Designing an antibody against a DUF3887 protein

The starting design is an antibody Fv that sits across a turn between helices in its target, a DUF3887 domain-containing protein from Verrucomicrobiota. All structures and outcomes here come from computation, and none has been measured in an experiment.

The target sequence: MKTPFALLLLGSLLAFTPATTFAQTKQPVPELINQGLNAYAQSGLNTALQIWLQNSLLDRGTLLRGELAALKQADATYGLFESGEVMHVAIITPRVTRVYLVLYYERAPLWAWFDLYKTRSGHQVISDVFFSPKVQVILPADVSGL

The starting design, numbered sequentially along each chain: VH: EVQLVESGGGLVQPGGSLRLSCAASGFIFSYSFLSWVRQAPGKGLEWVSVISLDGSTSYADSVKGRFTISRHNSKNTLYLQMNSLRAEDTAVYYCARTHNDSLVWGQGTTVTVSS VL: DIVMTQSPSFLSASVGDRVTITCRASQGIDDDLAWYQQKPGKAPKLLIYAASRLQSGVPSRFSGSGSGTEFTLTISSLQPEDFATYYCQQSYGLPPYTFGQGTKLEIK

One target helix ends at Q42 and S43, the chain turns at G44, and the next begins with L45, N46 and T47. Heavy-chain CDR3 meets this turn through R97, T98, N100 and D101, while heavy-chain I28, Y31, F33 and L53 rest against the flanking helices. The light chain reaches target N46, Q50, R60 and D75.

Should heavy-chain D101N and light-chain D32N go into affinity maturation? No; they are predicted to undermine binding severely. Heavy-chain D101 hydrogen-bonds to the backbone of target L45, N46 and T47, while light-chain D32 bonds to target N46 and forms a salt bridge with R60. Asparagine keeps their shape but removes the charge, and the design has no reliable placement. Charge probably matters at one or both sites. The start remains the working design.

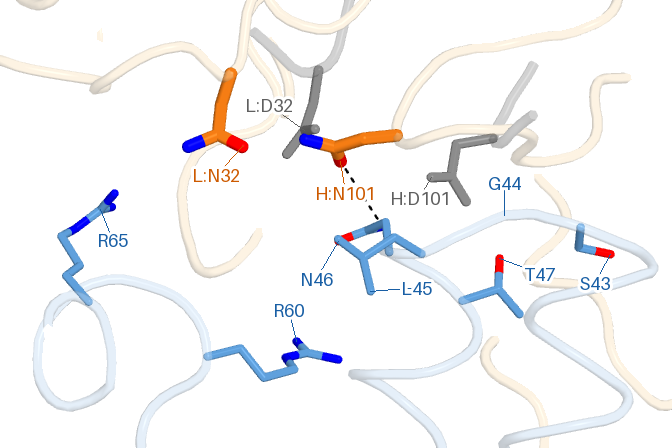
Heavy-chain D101N and light-chain D32N, with old side chains in gray, new ones in orange, and target S43 to T47, R60 and R65 in blue. Here and below, any dashes link polar atoms that lie close in one sampled model; the text counts only contacts that most of the models share.

Would a design with heavy-chain D54N and light-chain L94V lose its grip? No, its predicted grip tightens. Heavy-chain residue 54 only grazes target Q35 and Q54, adding I51 as asparagine, and the shorter light-chain valine eases away from target Q50. Heavy-chain L53 gains contact with target A39, which may help, though neither replacement can be credited alone. Both enter the working design.

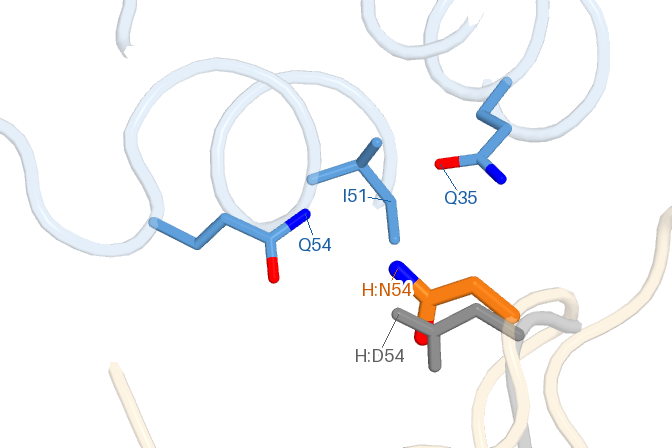
Heavy-chain D54N beside target Q35, I51 and Q54.

Is binding gained or reduced with heavy-chain N54K and D101R? Sharply reduced, in the prediction. Heavy-chain N54 is peripheral, but D101 sits at the start of a target helix, where exposed backbone NH groups favor a negative charge. A long, positive arginine plausibly suits that spot poorly, although there is no dependable structure to check. Both replacements are dropped.

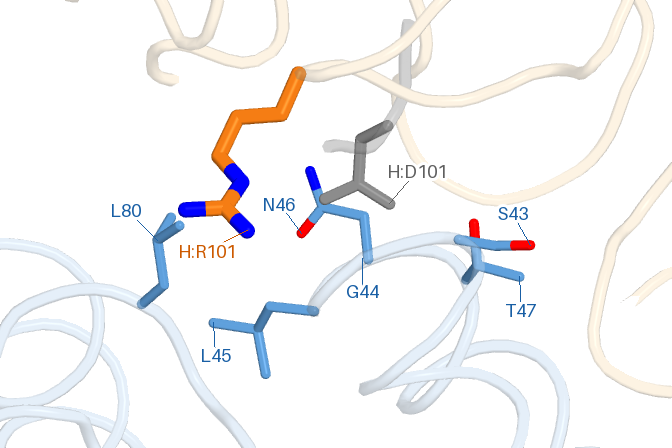
Heavy-chain D101R laid onto the earlier pose, with target S43 to T47 and L80.

Is a design with heavy-chain S32Y and light-chain R53Y predicted to bind more strongly? No, far more weakly. Heavy-chain S32 lies at the edge of target Q42 and S43, while light-chain R53 forms a salt bridge with target D75 and leans on A76. The new contacts are uncertain, so crowding by the first tyrosine and loss of the arginine's charge are both possible causes. The working design stands.

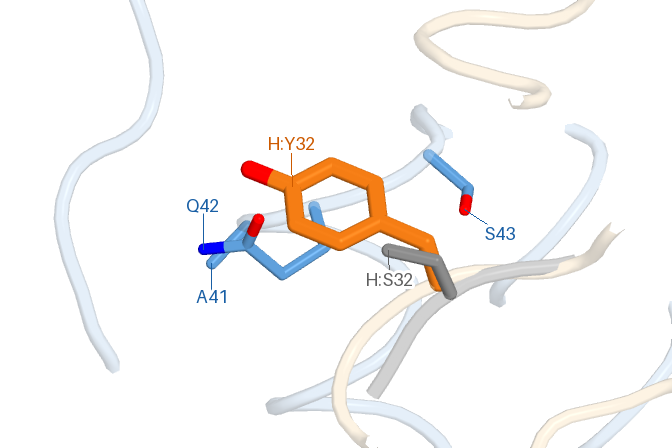
Heavy-chain S32Y overlaid on the earlier pose, near target A41, Q42 and S43.

What do heavy-chain R97N and light-chain P95F do to binding? Nothing notable; modelled binding holds about steady. The asparagine gives up the arginine's hydrogen bonds to target Q42, but heavy-chain H99 now bonds to that residue's backbone and heavy-chain F27 settles against it, perhaps compensating. Light-chain residue 95 skims target Q50 either way. Neither replacement is kept.

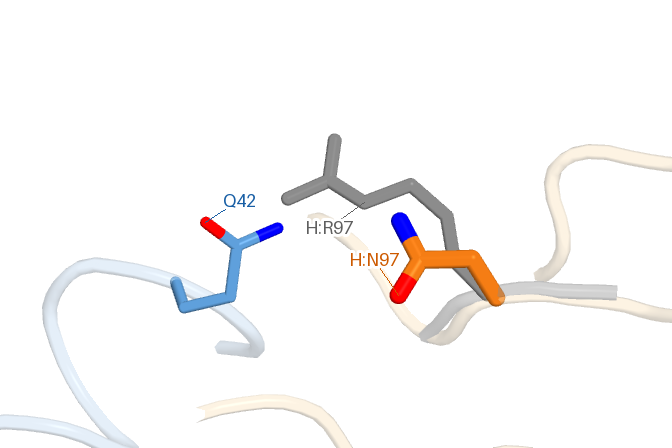
Heavy-chain R97N next to target Q42.

Do heavy-chain S32R and L53F belong in affinity maturation? No; they are expected to damage binding badly. Heavy-chain L53 fits against target Q35, A39 and I51, and heavy-chain S32 lies close to the turn. Both replacements add bulk where room may be limited, but the design finds no clear orientation that would confirm this. Both are set aside.

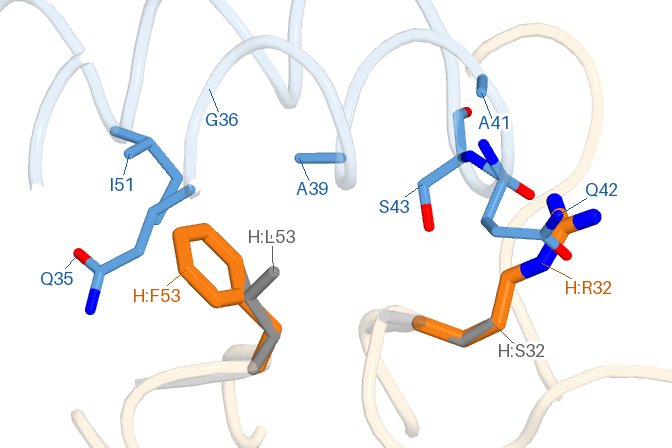
Heavy-chain L53F and S32R laid onto the earlier pose, with target Q35, A39, Q42, S43 and I51.

Would heavy-chain F27H with light-chain D30M loosen the grip? Yes, the computed grip loosens greatly. Light-chain D30 trades salt bridges with target R65 and K72 for methionine's nonpolar contact with L64, and heavy-chain residue 27 loses its faint touch on target Q42. Despite new hydrogen bonds from heavy-chain Y31, heavy-chain F33 loses its backbone bond to target S43. Lost charge pairing may contribute, and the pair is discarded.

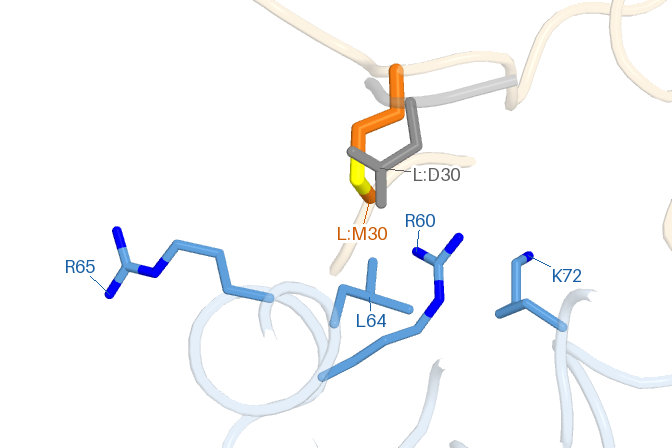
Light-chain D30M among target R60, L64, R65 and K72.

Is binding gained or reduced with heavy-chain T98Y? Gained, according to the prediction. Tyrosine keeps threonine's backbone hydrogen bond and close contact with target S43, and heavy-chain F33 now presses on that serine too. As the only replacement, it earns the credit, perhaps because its ring makes a snugger fit around the turn. It joins the working design.

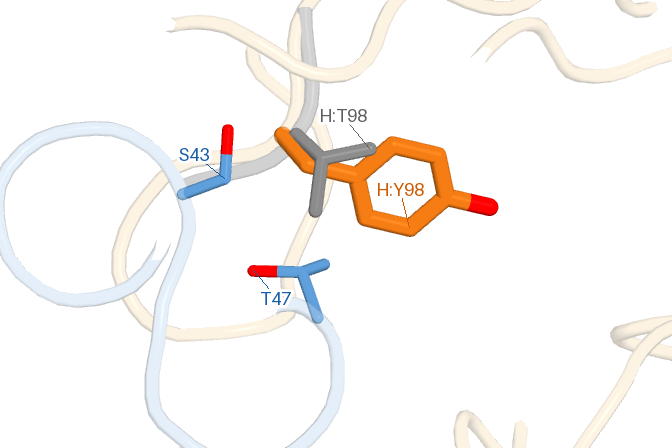
Heavy-chain T98Y with target S43 and T47.

Are heavy-chain Y31D and light-chain P95A predicted to strengthen binding? No, this design appears to bind more weakly. The aspartate still meets target N38 and Q42, though it offers less surface than an aromatic ring, which may be the cost. The alanine loses proline's glancing contact with target Q50, while light-chain V94 moves against that residue. Neither is carried forward.

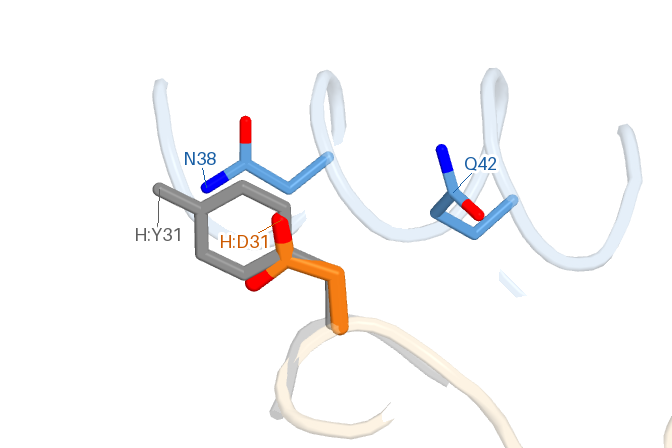
Heavy-chain Y31D beside target N38 and Q42.

What does heavy-chain Y31D do alongside heavy-chain Y98N? The pair greatly weakens predicted binding. It removes the rings lying against target N38, Q42 and S43, and no trustworthy arrangement emerges. Small polar side chains may cover this helix end too thinly. Both tyrosines stay.

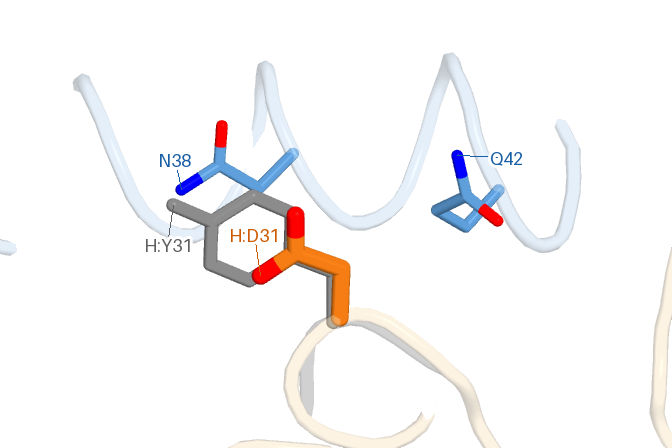
Heavy-chain Y31D overlaid on the earlier pose, with target N38 and Q42.

Should heavy-chain F33Y and light-chain Y97S be taken forward? No; they are predicted to undermine binding. The new heavy-chain tyrosine adds hydrogen bonds to target Q50 and the T47 backbone, but lacks phenylalanine's close fit against S43. The light-chain serine loses the old hydrogen bond to target Q50. New polar contacts need not pay off, since the groups involved must first shed water.

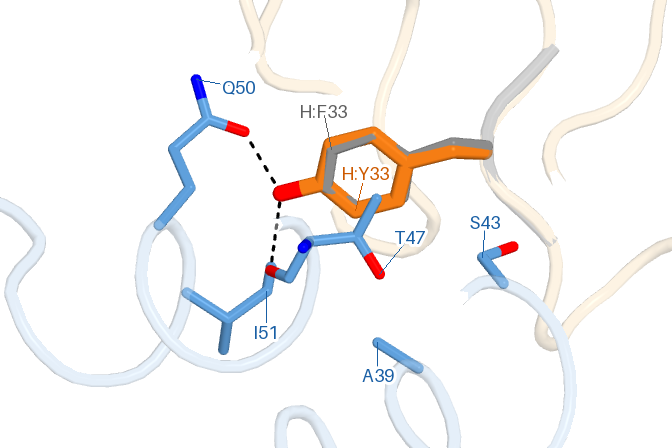
Heavy-chain F33Y among target A39, S43, T47, Q50 and I51.

Would a design with light-chain P95S and Y97M lose its hold? No, its modelled hold tightens. Serine, like proline, only brushes target Q50, and methionine gives up tyrosine's hydrogen bond to it without finding a lasting contact. The benefit may be indirect: heavy-chain F33 now meets target A39, heavy-chain Y98 meets target T47, and light-chain V94 meets target N46. Both replacements join the working design.

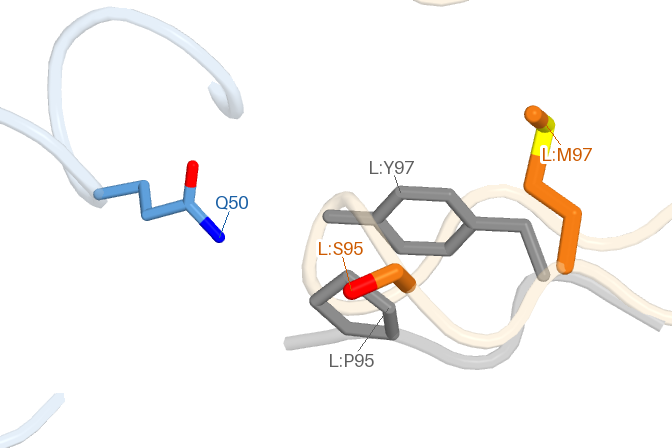
Light-chain Y97M and P95S near target Q50.

Is binding gained or reduced with heavy-chain D101H? Greatly reduced, as computed. Histidine still touches target N46, but aspartate's hydrogen bonds to the backbone of S43, L45, N46 and T47 vanish, and heavy-chain F33 lets go of target S43. This lone replacement shows that the position matters, probably because a compact carboxylate caps the helix in a way histidine cannot. The aspartate stays.

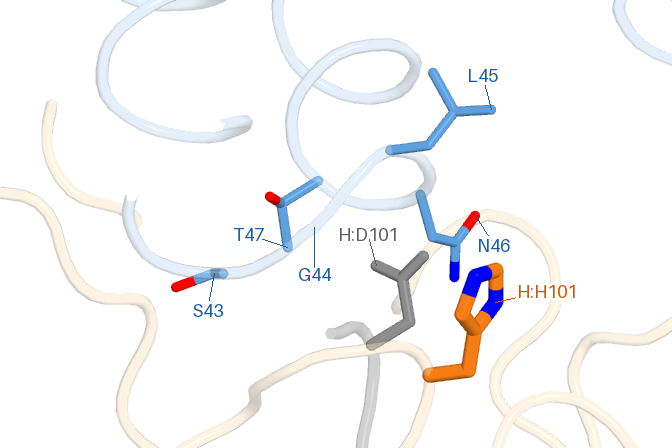
Heavy-chain D101H with target S43 to T47.

Is a design with light-chain Y49L and S95D predicted to bind more strongly? No, it appears comparable. The framework leucine loses tyrosine's slight contact with target L80, while the aspartate turns a light touch on target Q50 into a hydrogen bond. Losses elsewhere, including a salt bridge from light-chain D30 to target R60, may offset that. The working design is unchanged.

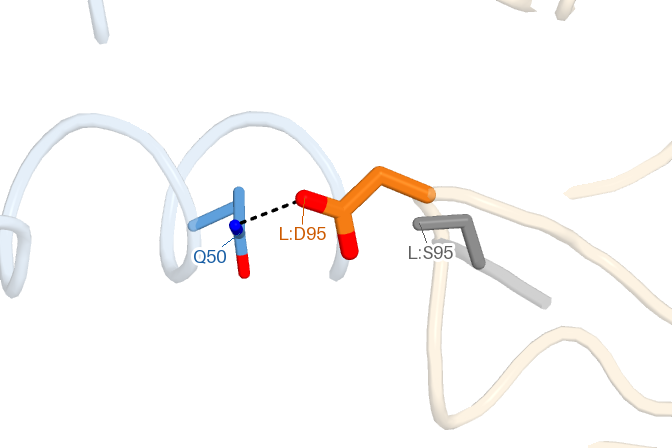
Light-chain S95D beside target Q50.

What do heavy-chain N100S and D101R do to binding? They weaken it drastically in the model. Serine preserves asparagine's backbone bond to target S43, but arginine abandons aspartate's bonds across the turn and scarcely reaches target N46. That points to the lost helix cap as the likely cause. Neither is adopted.

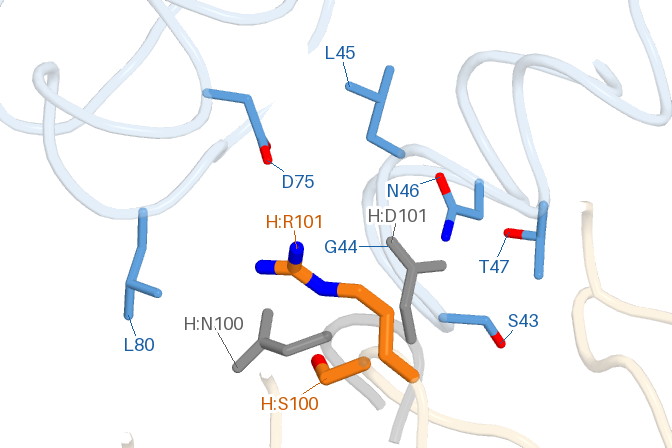
Heavy-chain D101R and N100S with target S43 to T47, D75 and L80.

Should heavy-chain L53W and light-chain S91H go into affinity maturation? No; predicted binding falls steeply. Tryptophan keeps leucine's contacts with target Q35 and I51 but loses A39, and histidine bonds to target N46 in place of serine's backbone. Heavy-chain D101 slips off target L45 and lands near the like-charged target D75, suggesting that the added bulk shifts the antibody. Both are left out.

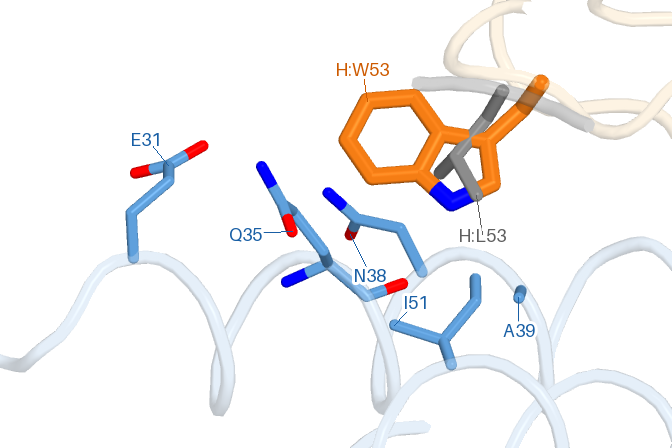
Heavy-chain L53W among target E31, Q35, N38, A39 and I51.

The best design overall carries heavy-chain D54N and T98Y with light-chain L94V, P95S and Y97M, and it is predicted to bind far better than the start.

Its sequence: VH: EVQLVESGGGLVQPGGSLRLSCAASGFIFSYSFLSWVRQAPGKGLEWVSVISLNGSTSYADSVKGRFTISRHNSKNTLYLQMNSLRAEDTAVYYCARYHNDSLVWGQGTTVTVSS VL: DIVMTQSPSFLSASVGDRVTITCRASQGIDDDLAWYQQKPGKAPKLLIYAASRLQSGVPSRFSGSGSGTEFTLTISSLQPEDFATYYCQQSYGVSPMTFGQGTKLEIK

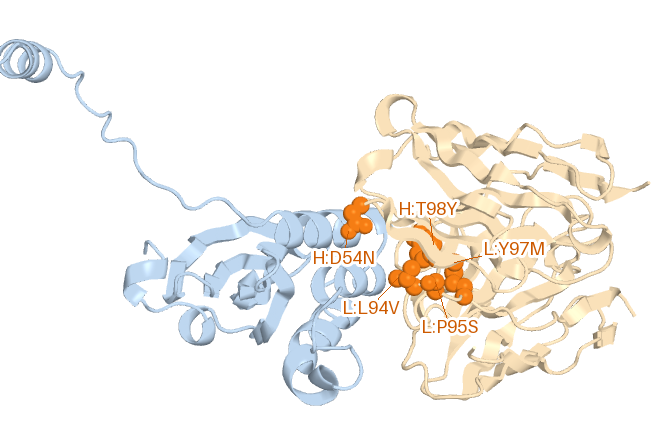
The final complex, with the target in pale blue, the antibody in pale orange, and side chains that differ from the start as orange spheres.

Above all, the predictions favor a close fit around the target's turn from Q42 to T47. That means aspartate at heavy-chain 101 to meet the exposed helix backbone, with heavy-chain 33, 98 and 100 holding target S43 through their own backbones. Tyrosine is preferred to threonine at heavy-chain 98. Paired replacements suggest, less firmly, keeping tyrosine at heavy-chain 31, a small residue at 32, phenylalanine at 33 and leucine at 53.

On the light chain, the predictions lean toward acidic residues at 30 and 32, facing the target's basic patch around R60 and K72, and arginine at 53 opposite target D75. Light-chain V94, S95 and M97 work well together, and hydrogen bonds to target Q50 appear optional. The changes to avoid are replacing heavy-chain D101, neutralizing those light-chain charges, and adding bulk at heavy-chain 32 or 53.